The target is an iron-containing alcohol dehydrogenase from Synergistota: MWRVGKWLRVATLNGRNLEARSEMMLAALYGGVALANAGVTACHALAYPLGGMFGVPHGTANALLLPHVARWNALASPARFAQAASLLGYVQEEGVPDHVAAMFCSEALDDLVNDLGLPAMLQDLKVGIGEENLEEMATKAMGVSRPMENNPRVMTKNDCIKIYREAMM

The starting design was a 66-residue minibinder: MSEKTRRFYAILYGIPEMSVEEALERLRSLLEEVAAEAAADPDDREARNLLKTLRFRIDAQEEMNA

The two are predicted to dock like this:
């Protein structure tokens, strides 16, 4: 039947600007697949330095980082991410264990980012982010206390660097 | 679904019945193959995503059983 991802793809492709498309993706995901249930709160903290250091709009930064944070958190809340994957049109067959299905939420989100024409890698932002920036970005992200405290996994500075580095690939 | 993605599913299904070393061996072997595919075609998003997921899952396997 109709999937949230298909509806969002159709609505967004009607020519809205990048930040508006990013905000639509986030609103649909938070409202439609319950990712806002603290499943990905670290994404908010990780997005902050992109705005402060490079001027990246907050919605754009969040949308770019969301697949990576979802991957990082998937095994901490397998049922939540398995449900999210299913609502996004992935792994809908019965009998699939949650720990298996949860591993595909990030792929579903990456496909959505791509299909909406949103930037998928940090270098796609064309603001000069490179490997030399990751430590300062991670330090600043760790300073965003509330989103990091509410994330289902404990985050370290090195974890932030790993997530940012993954977003450069 | 690609053949490598199907193999990943199969490994994940079997992990509860595997030793840590057996699980890591299978995941690392698949990782090498997927890394070669991603390097050969930078536009292969499925391969790039699977590579990232494999790296994460290997790290998680090491941490869960440390």

Binder helix 1 lay against a nonpolar target patch around Pro97, Val100, Met103 and Phe104. Helix 3 crossed the target's Arg71, Trp72, Leu75 and Met169, with Asp110 and Asp111 at one end and Arg153 at the other. All structures and binding effects described here were computed, not measured.

## Step 1: Tyr9Asp/Ala60Lys

The binder's Tyr9, in helix 1, rested against target Val91, Val100 and Phe104, while Ala60 in helix 3 grazed Leu75. The Tyr9Asp/Ala60Lys variant's predicted affinity decreased sharply, and no reliable bound arrangement emerged. Putting a carboxylate against a nonpolar patch was probably costly, although the lysine may have contributed.

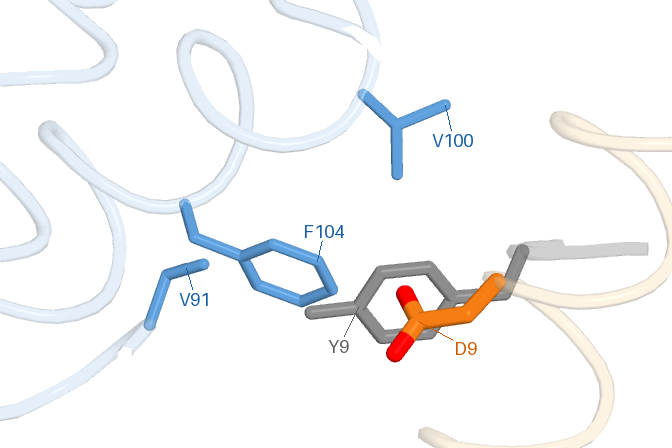
Tyr9Asp, with the old side chain in gray, the new one in orange, and target Val91, Val100 and Phe104 in blue. Dashes in these pictures mark polar contacts in a single prediction; the text goes by what most predictions agree on, which may be fewer bonds.

## Step 2: Arg55Leu/Arg57Leu

In helix 3, Arg55 brushed the target's Met169, and Arg57 lay against Leu75 and Met103. There was reason to expect that Arg55Leu/Arg57Leu made binding much weaker. The binder could not be placed with confidence. Leucine might seem suited to such greasy neighbors, but one or both arginines may have supplied necessary reach or polarity.

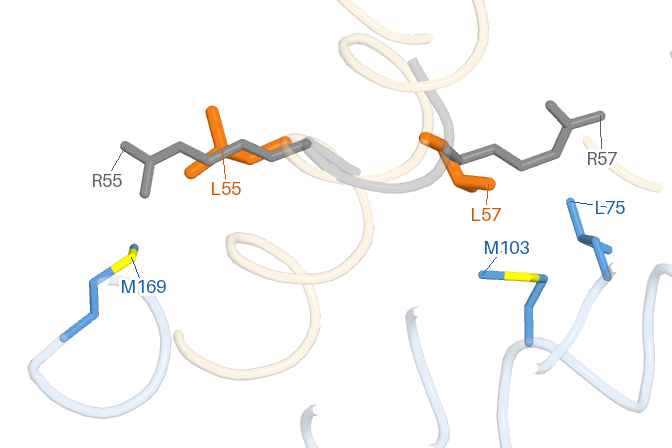
Arg55Leu/Arg57Leu beside target Leu75, Met103 and Met169.

## Step 3: Pro16Asp/Thr53Ser

Pro16 in helix 1 had no consistent target contact, while Thr53 in helix 3 hydrogen-bonded to target Arg71 and touched Met103. With Pro16Asp/Thr53Ser in place, the binder was predicted to outperform the starting design, and it became the parent sequence for further replacements.

Ser53 kept the Arg71 bond, and Asp16 added one to target His99. The binder's Tyr9 traded contact with Val100 for a hydrogen bond to Glu107, while its Asn49 lost a bond to Arg71. The new polar contacts may explain the gain, but neither replacement was tested alone.

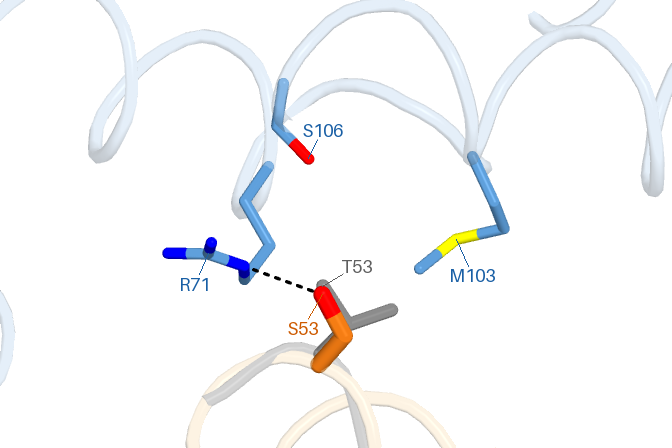
Thr53Ser beside target Arg71, Met103 and Ser106.

## Step 4: Arg48Ile

Arg48 in helix 3 only skimmed the target's Met121 and Met169. The predicted effect of Arg48Ile was stronger binding, and it was carried forward.

Ile48 settled against Met169, suggesting that a branched hydrocarbon suited the methionine better than a long, charged side chain. Nearby, binder Arg45 gave up its salt bridges to Asp110 and Asp111 and hydrogen-bonded to the Met169 backbone.

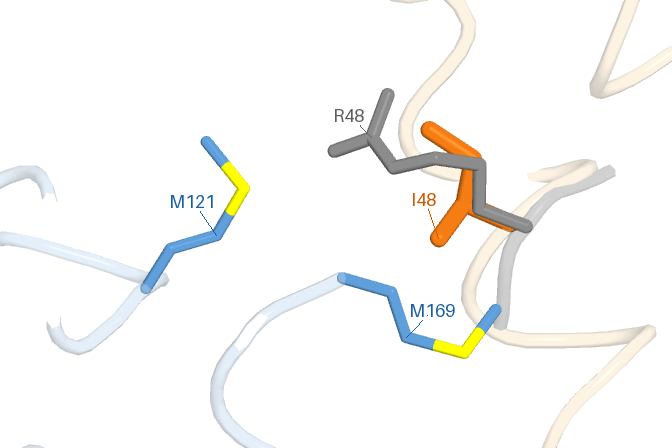
Arg48Ile with target Met121 and Met169.

## Step 5: Arg57Leu

This step changed only Arg57, which leaned on target Leu75. Compared with the parent sequence, Arg57Leu was predicted to reduce affinity greatly.

Leu57 scarcely reached Leu75, and contacts shifted along helix 1, where Asp16 lost its bond to target His99. Leucine was probably too short to do arginine's job, which could also account for the loss in step 2.

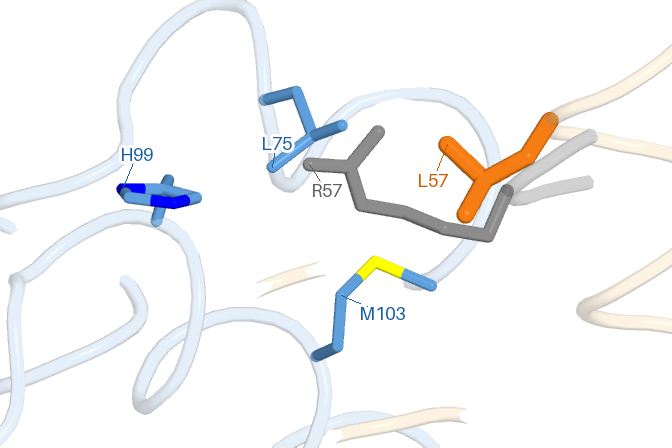
Arg57Leu among target Leu75, His99 and Met103.

## Step 6: Asn49Arg/Leu51Ala

On helix 3, Asn49 sat against the target's Asp110 and Leu51 against Met169. The Asn49Arg/Leu51Ala form was modelled as gripping the target far less tightly.

Arg49 formed salt bridges with Asp110 and Asp111, but Ala51 lost hold of Met169, and binder Tyr9 lost its contacts with Met103. Exposed salt bridges compete with water and may not have repaid the missing packing.

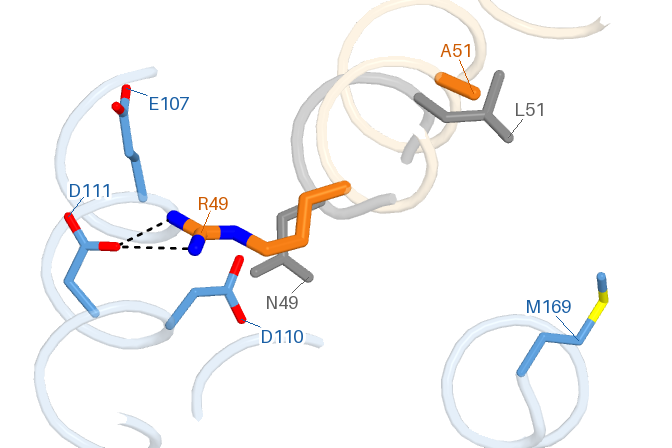
Asn49Arg/Leu51Ala with target Glu107, Asp110, Asp111 and Met169.

## Step 7: Phe8Asp/Glu63Lys

Phe8 in helix 1 made only glancing contact with target Met103, as did Glu63 in helix 3 with Arg153. The Phe8Asp/Glu63Lys variant's computed affinity decreased.

Asp8 found no lasting partner. Lys63 made a salt bridge to target Asp159 but also brought positive charge close to Arg153. That repulsion is a plausible cause, though it cannot be separated from the change at position 8.

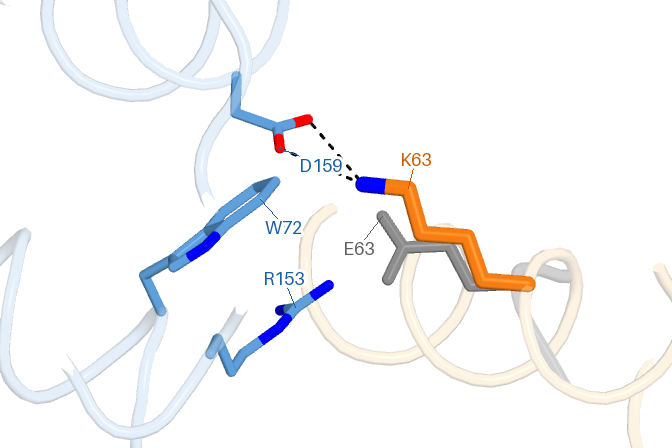
Glu63Lys near target Trp72, Arg153 and Asp159, with the old binder laid onto the new pose.

## Step 8: Tyr9Trp/Leu12Pro

Tyr9 nestled among target Met103, Phe104 and Glu107, hydrogen-bonding to Glu107 and the Met103 backbone. One turn along, Leu12 covered Val100 and Met103. Tyr9Trp/Leu12Pro was expected to make binding much weaker, and it yielded no dependable complex. Proline may have disrupted helix 1, while tryptophan is bulkier than tyrosine and lacks its hydroxyl.

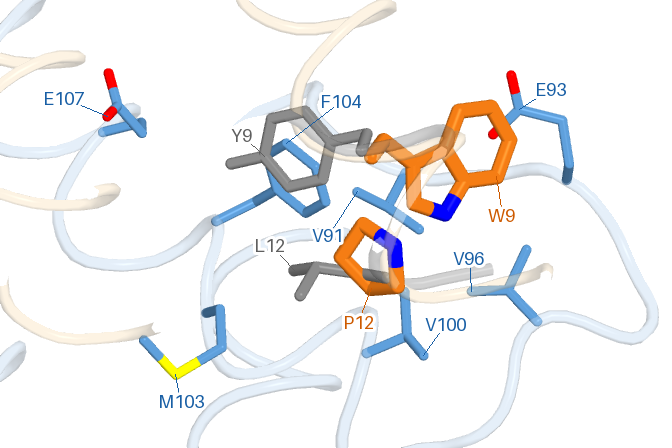
Tyr9Trp/Leu12Pro facing target residues including Val100, Met103, Phe104 and Glu107.

## Step 9: Phe8Tyr/Asn49His

Phe8 still lay at the fringe of target Met103, and Asn49 against Asp110. With Phe8Tyr/Asn49His in place, the binder was predicted to underperform the parent sequence by a wide margin. Its position on the target was too uncertain for contacts to explain why.

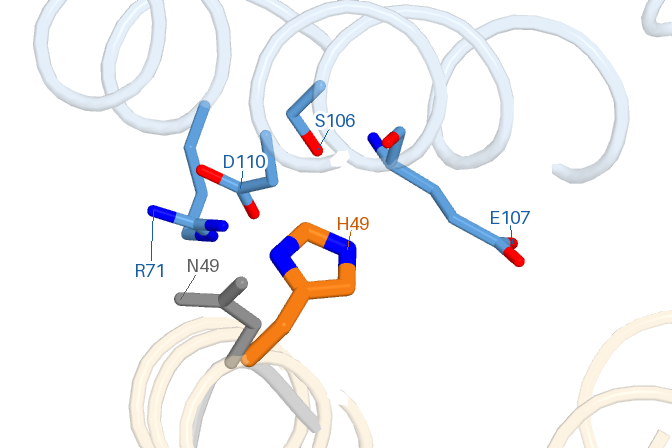
Asn49His near target Arg71, Ser106, Glu107 and Asp110, with the variant laid onto the earlier design's pose.

## Step 10: Asn49Arg/Phe56Gly

Asn49 touched target Asp110, and Phe56, midway along helix 3, spread across Arg71, Trp72, Leu75 and Met103. The modelled effect of Asn49Arg/Phe56Gly was weaker binding.

Arg49 formed salt bridges with target Glu107, Asp110 and Asp111, while binder Tyr9 lost its hydrogen bonds to Glu107 and Met103. Gly56 made no stable contact. Glycine removes packing and tends to loosen helices, and the arginine may also have competed with Tyr9 for Glu107.

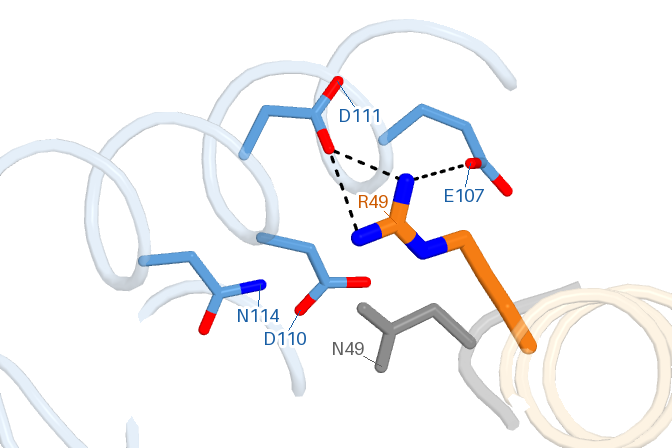
Asn49Arg beside target Glu107, Asp110, Asp111 and Asn114.

## Step 11: Arg45Leu/Ser53Asp

Both original helix 3 residues made hydrogen bonds, Arg45 to the target's Met169 backbone and Ser53 to Arg71. Relative to the parent sequence, Arg45Leu/Ser53Asp was predicted to reduce affinity severely, and no convincing bound structure resulted. A leucine side chain cannot hydrogen-bond, and aspartate may have been costly to bury, even beside an arginine.

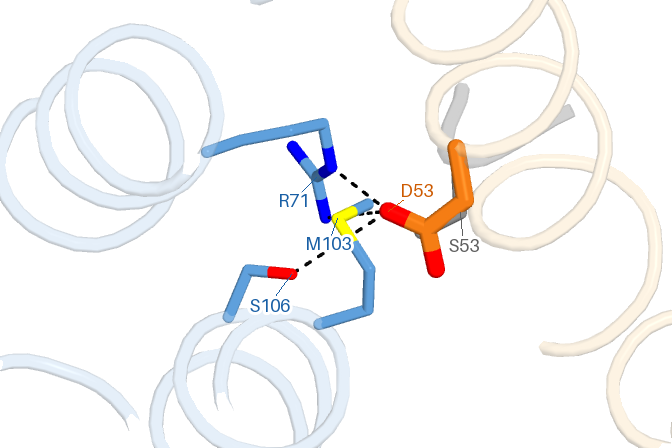
Ser53Asp with target Arg71, Met103 and Ser106.

## Step 12: Phe8Arg/Asn65His

Phe8 lightly touched target Met103, and Asn65, at the end of helix 3, had no regular partner. The Phe8Arg/Asn65His form was predicted to grip the target more tightly and became the parent sequence.

Neither new residue engaged the target steadily, so direct contacts do not explain the gain. Elsewhere, binder Met1 came to rest on Tyr90, Phe104 and Glu107, while binder Phe56 left Leu75, suggesting a shift in how the binder sat.

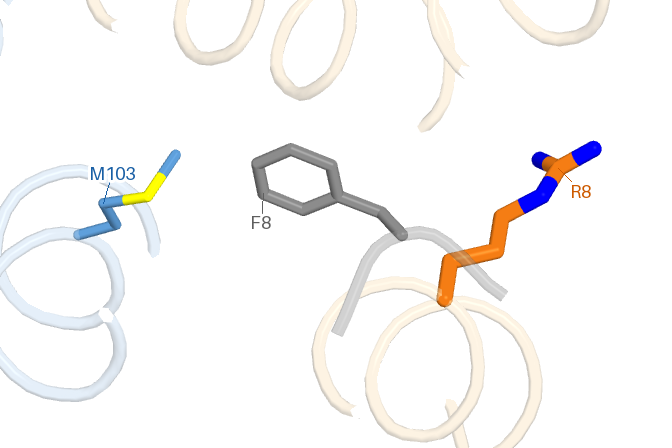
Phe8Arg near target Met103.

## Step 13: Gly14Pro/Phe56Ala

Gly14 in helix 1 made no persistent contact, whereas Phe56 now pressed against target Arg71, Trp72, Ile163 and Glu166. The Gly14Pro/Phe56Ala variant's predicted affinity increased, and both replacements were kept.

Ala56 still touched Arg71 and Trp72, and binder Asp59 gained contact with Trp72, although Asp16 lost its hydrogen bond to target His99. Unlike glycine, alanine may have freed space while preserving the helix and some packing. Pro14 had no steady partner but could have helped by stiffening the backbone.

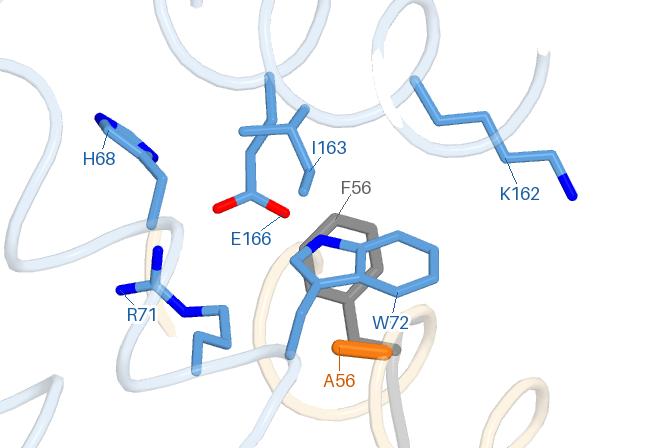
Phe56Ala among target His68, Arg71, Trp72, Lys162, Ile163 and Glu166.

## Step 14: Ile15Leu/Met64Gln

Ile15 in helix 1 rested on target His99, and Met64 in helix 3 just reached Leu75. There was reason to expect that Ile15Leu/Met64Gln weakened binding.

Leu15 only grazed His99, Gln64 had no stable contact, and binder Tyr9 lost its packing against Glu107. Small losses of fit on both helices may have added up.

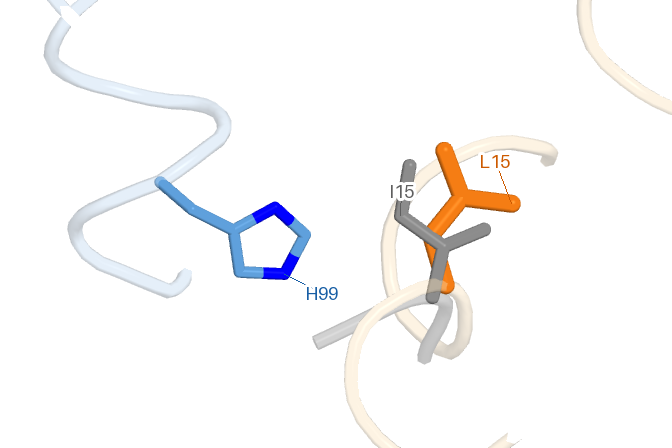
Ile15Leu beside target His99.

## Step 15: Ala56Lys

Ala56 held its methyl group against the target's Arg71 and Trp72. With Ala56Lys in place, the binder was predicted to fall far short of the parent sequence.

Lys56 touched the same residues, but binder Arg57 lost its contact with Leu75 and its bond to the His99 backbone. Binder Tyr13 also lost a bond to His99, though Asp16 regained one. A long, positive side chain beside Arg71 probably unsettled the surrounding interface.

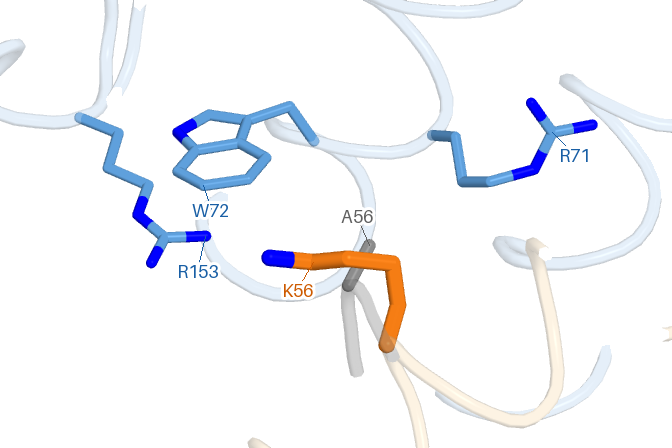
Ala56Lys with target Arg71, Trp72 and Arg153.

## Step 16: Arg6Asn/Asn49Ser

Arg6 in helix 1 brushed the target loop at Gln92 and Glu93, and Asn49 remained against Asp110. Compared with the parent sequence, Arg6Asn/Asn49Ser was predicted to reduce affinity greatly. No trustworthy complex was available to show why. Every variant at position 49 fared worse, but each carried a second replacement, so the asparagine's importance remained an inference.

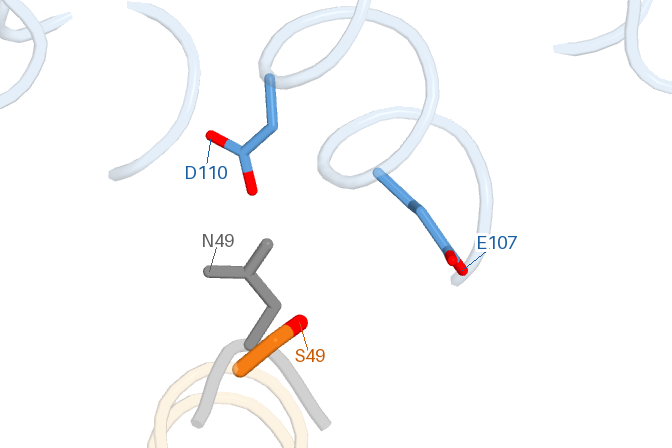
Asn49Ser beside target Glu107 and Asp110.

## What this target wants from a binder

The best design came from step 13: MSEKTRRRYAILYPIDEMSVEEALERLRSLLEEVAAEAAADPDDREAINLLKSLRARIDAQEEMHA

It carried Phe8Arg/Gly14Pro/Pro16Asp/Arg48Ile/Thr53Ser/Phe56Ala/Asn65His and was predicted to bind far better than the starting design, with a confidently modelled interface.

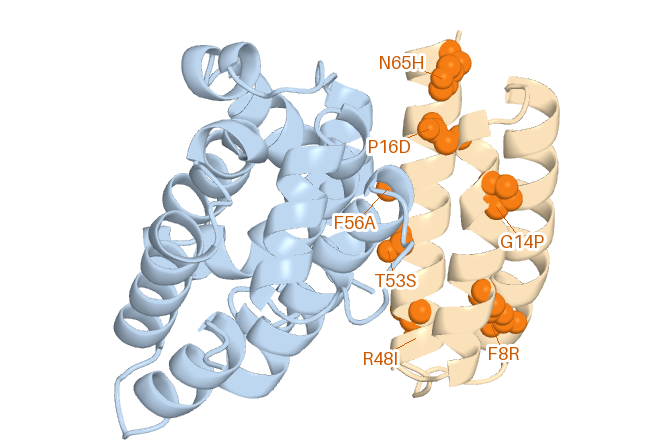
The final complex, with the target in pale blue, the binder in pale orange, and side chains that differ from the start as orange spheres.

On binder helix 1, the predictions favor aromatic and aliphatic side chains (Tyr9, Leu12, Tyr13 and Ile15) over the target surface from Val96 to Phe104. Tyrosine seems well suited to position 9, where it both packs and hydrogen-bonds to target Glu107.

On helix 3, single replacements give the clearest preferences: isoleucine at 48 against target Met169, and arginine at 57 reaching Leu75, His99 and Met103. Paired replacements suggest small residues near target Arg71, with serine at 53 and alanine at 56. The binder's Arg45 and Lys52 hold the Met169 backbone, while its acidic Asp59 and Glu63 complement the target's basic patch at Arg153 and Lys162.

The predictions argue against leucine at binder position 57 and lysine at 56. More tentatively, they disfavor aspartate at 9 or 53, proline at 12, glycine at 56, lysine at 63 and replacing Asn49. They also caution against trading packing for extra salt bridges.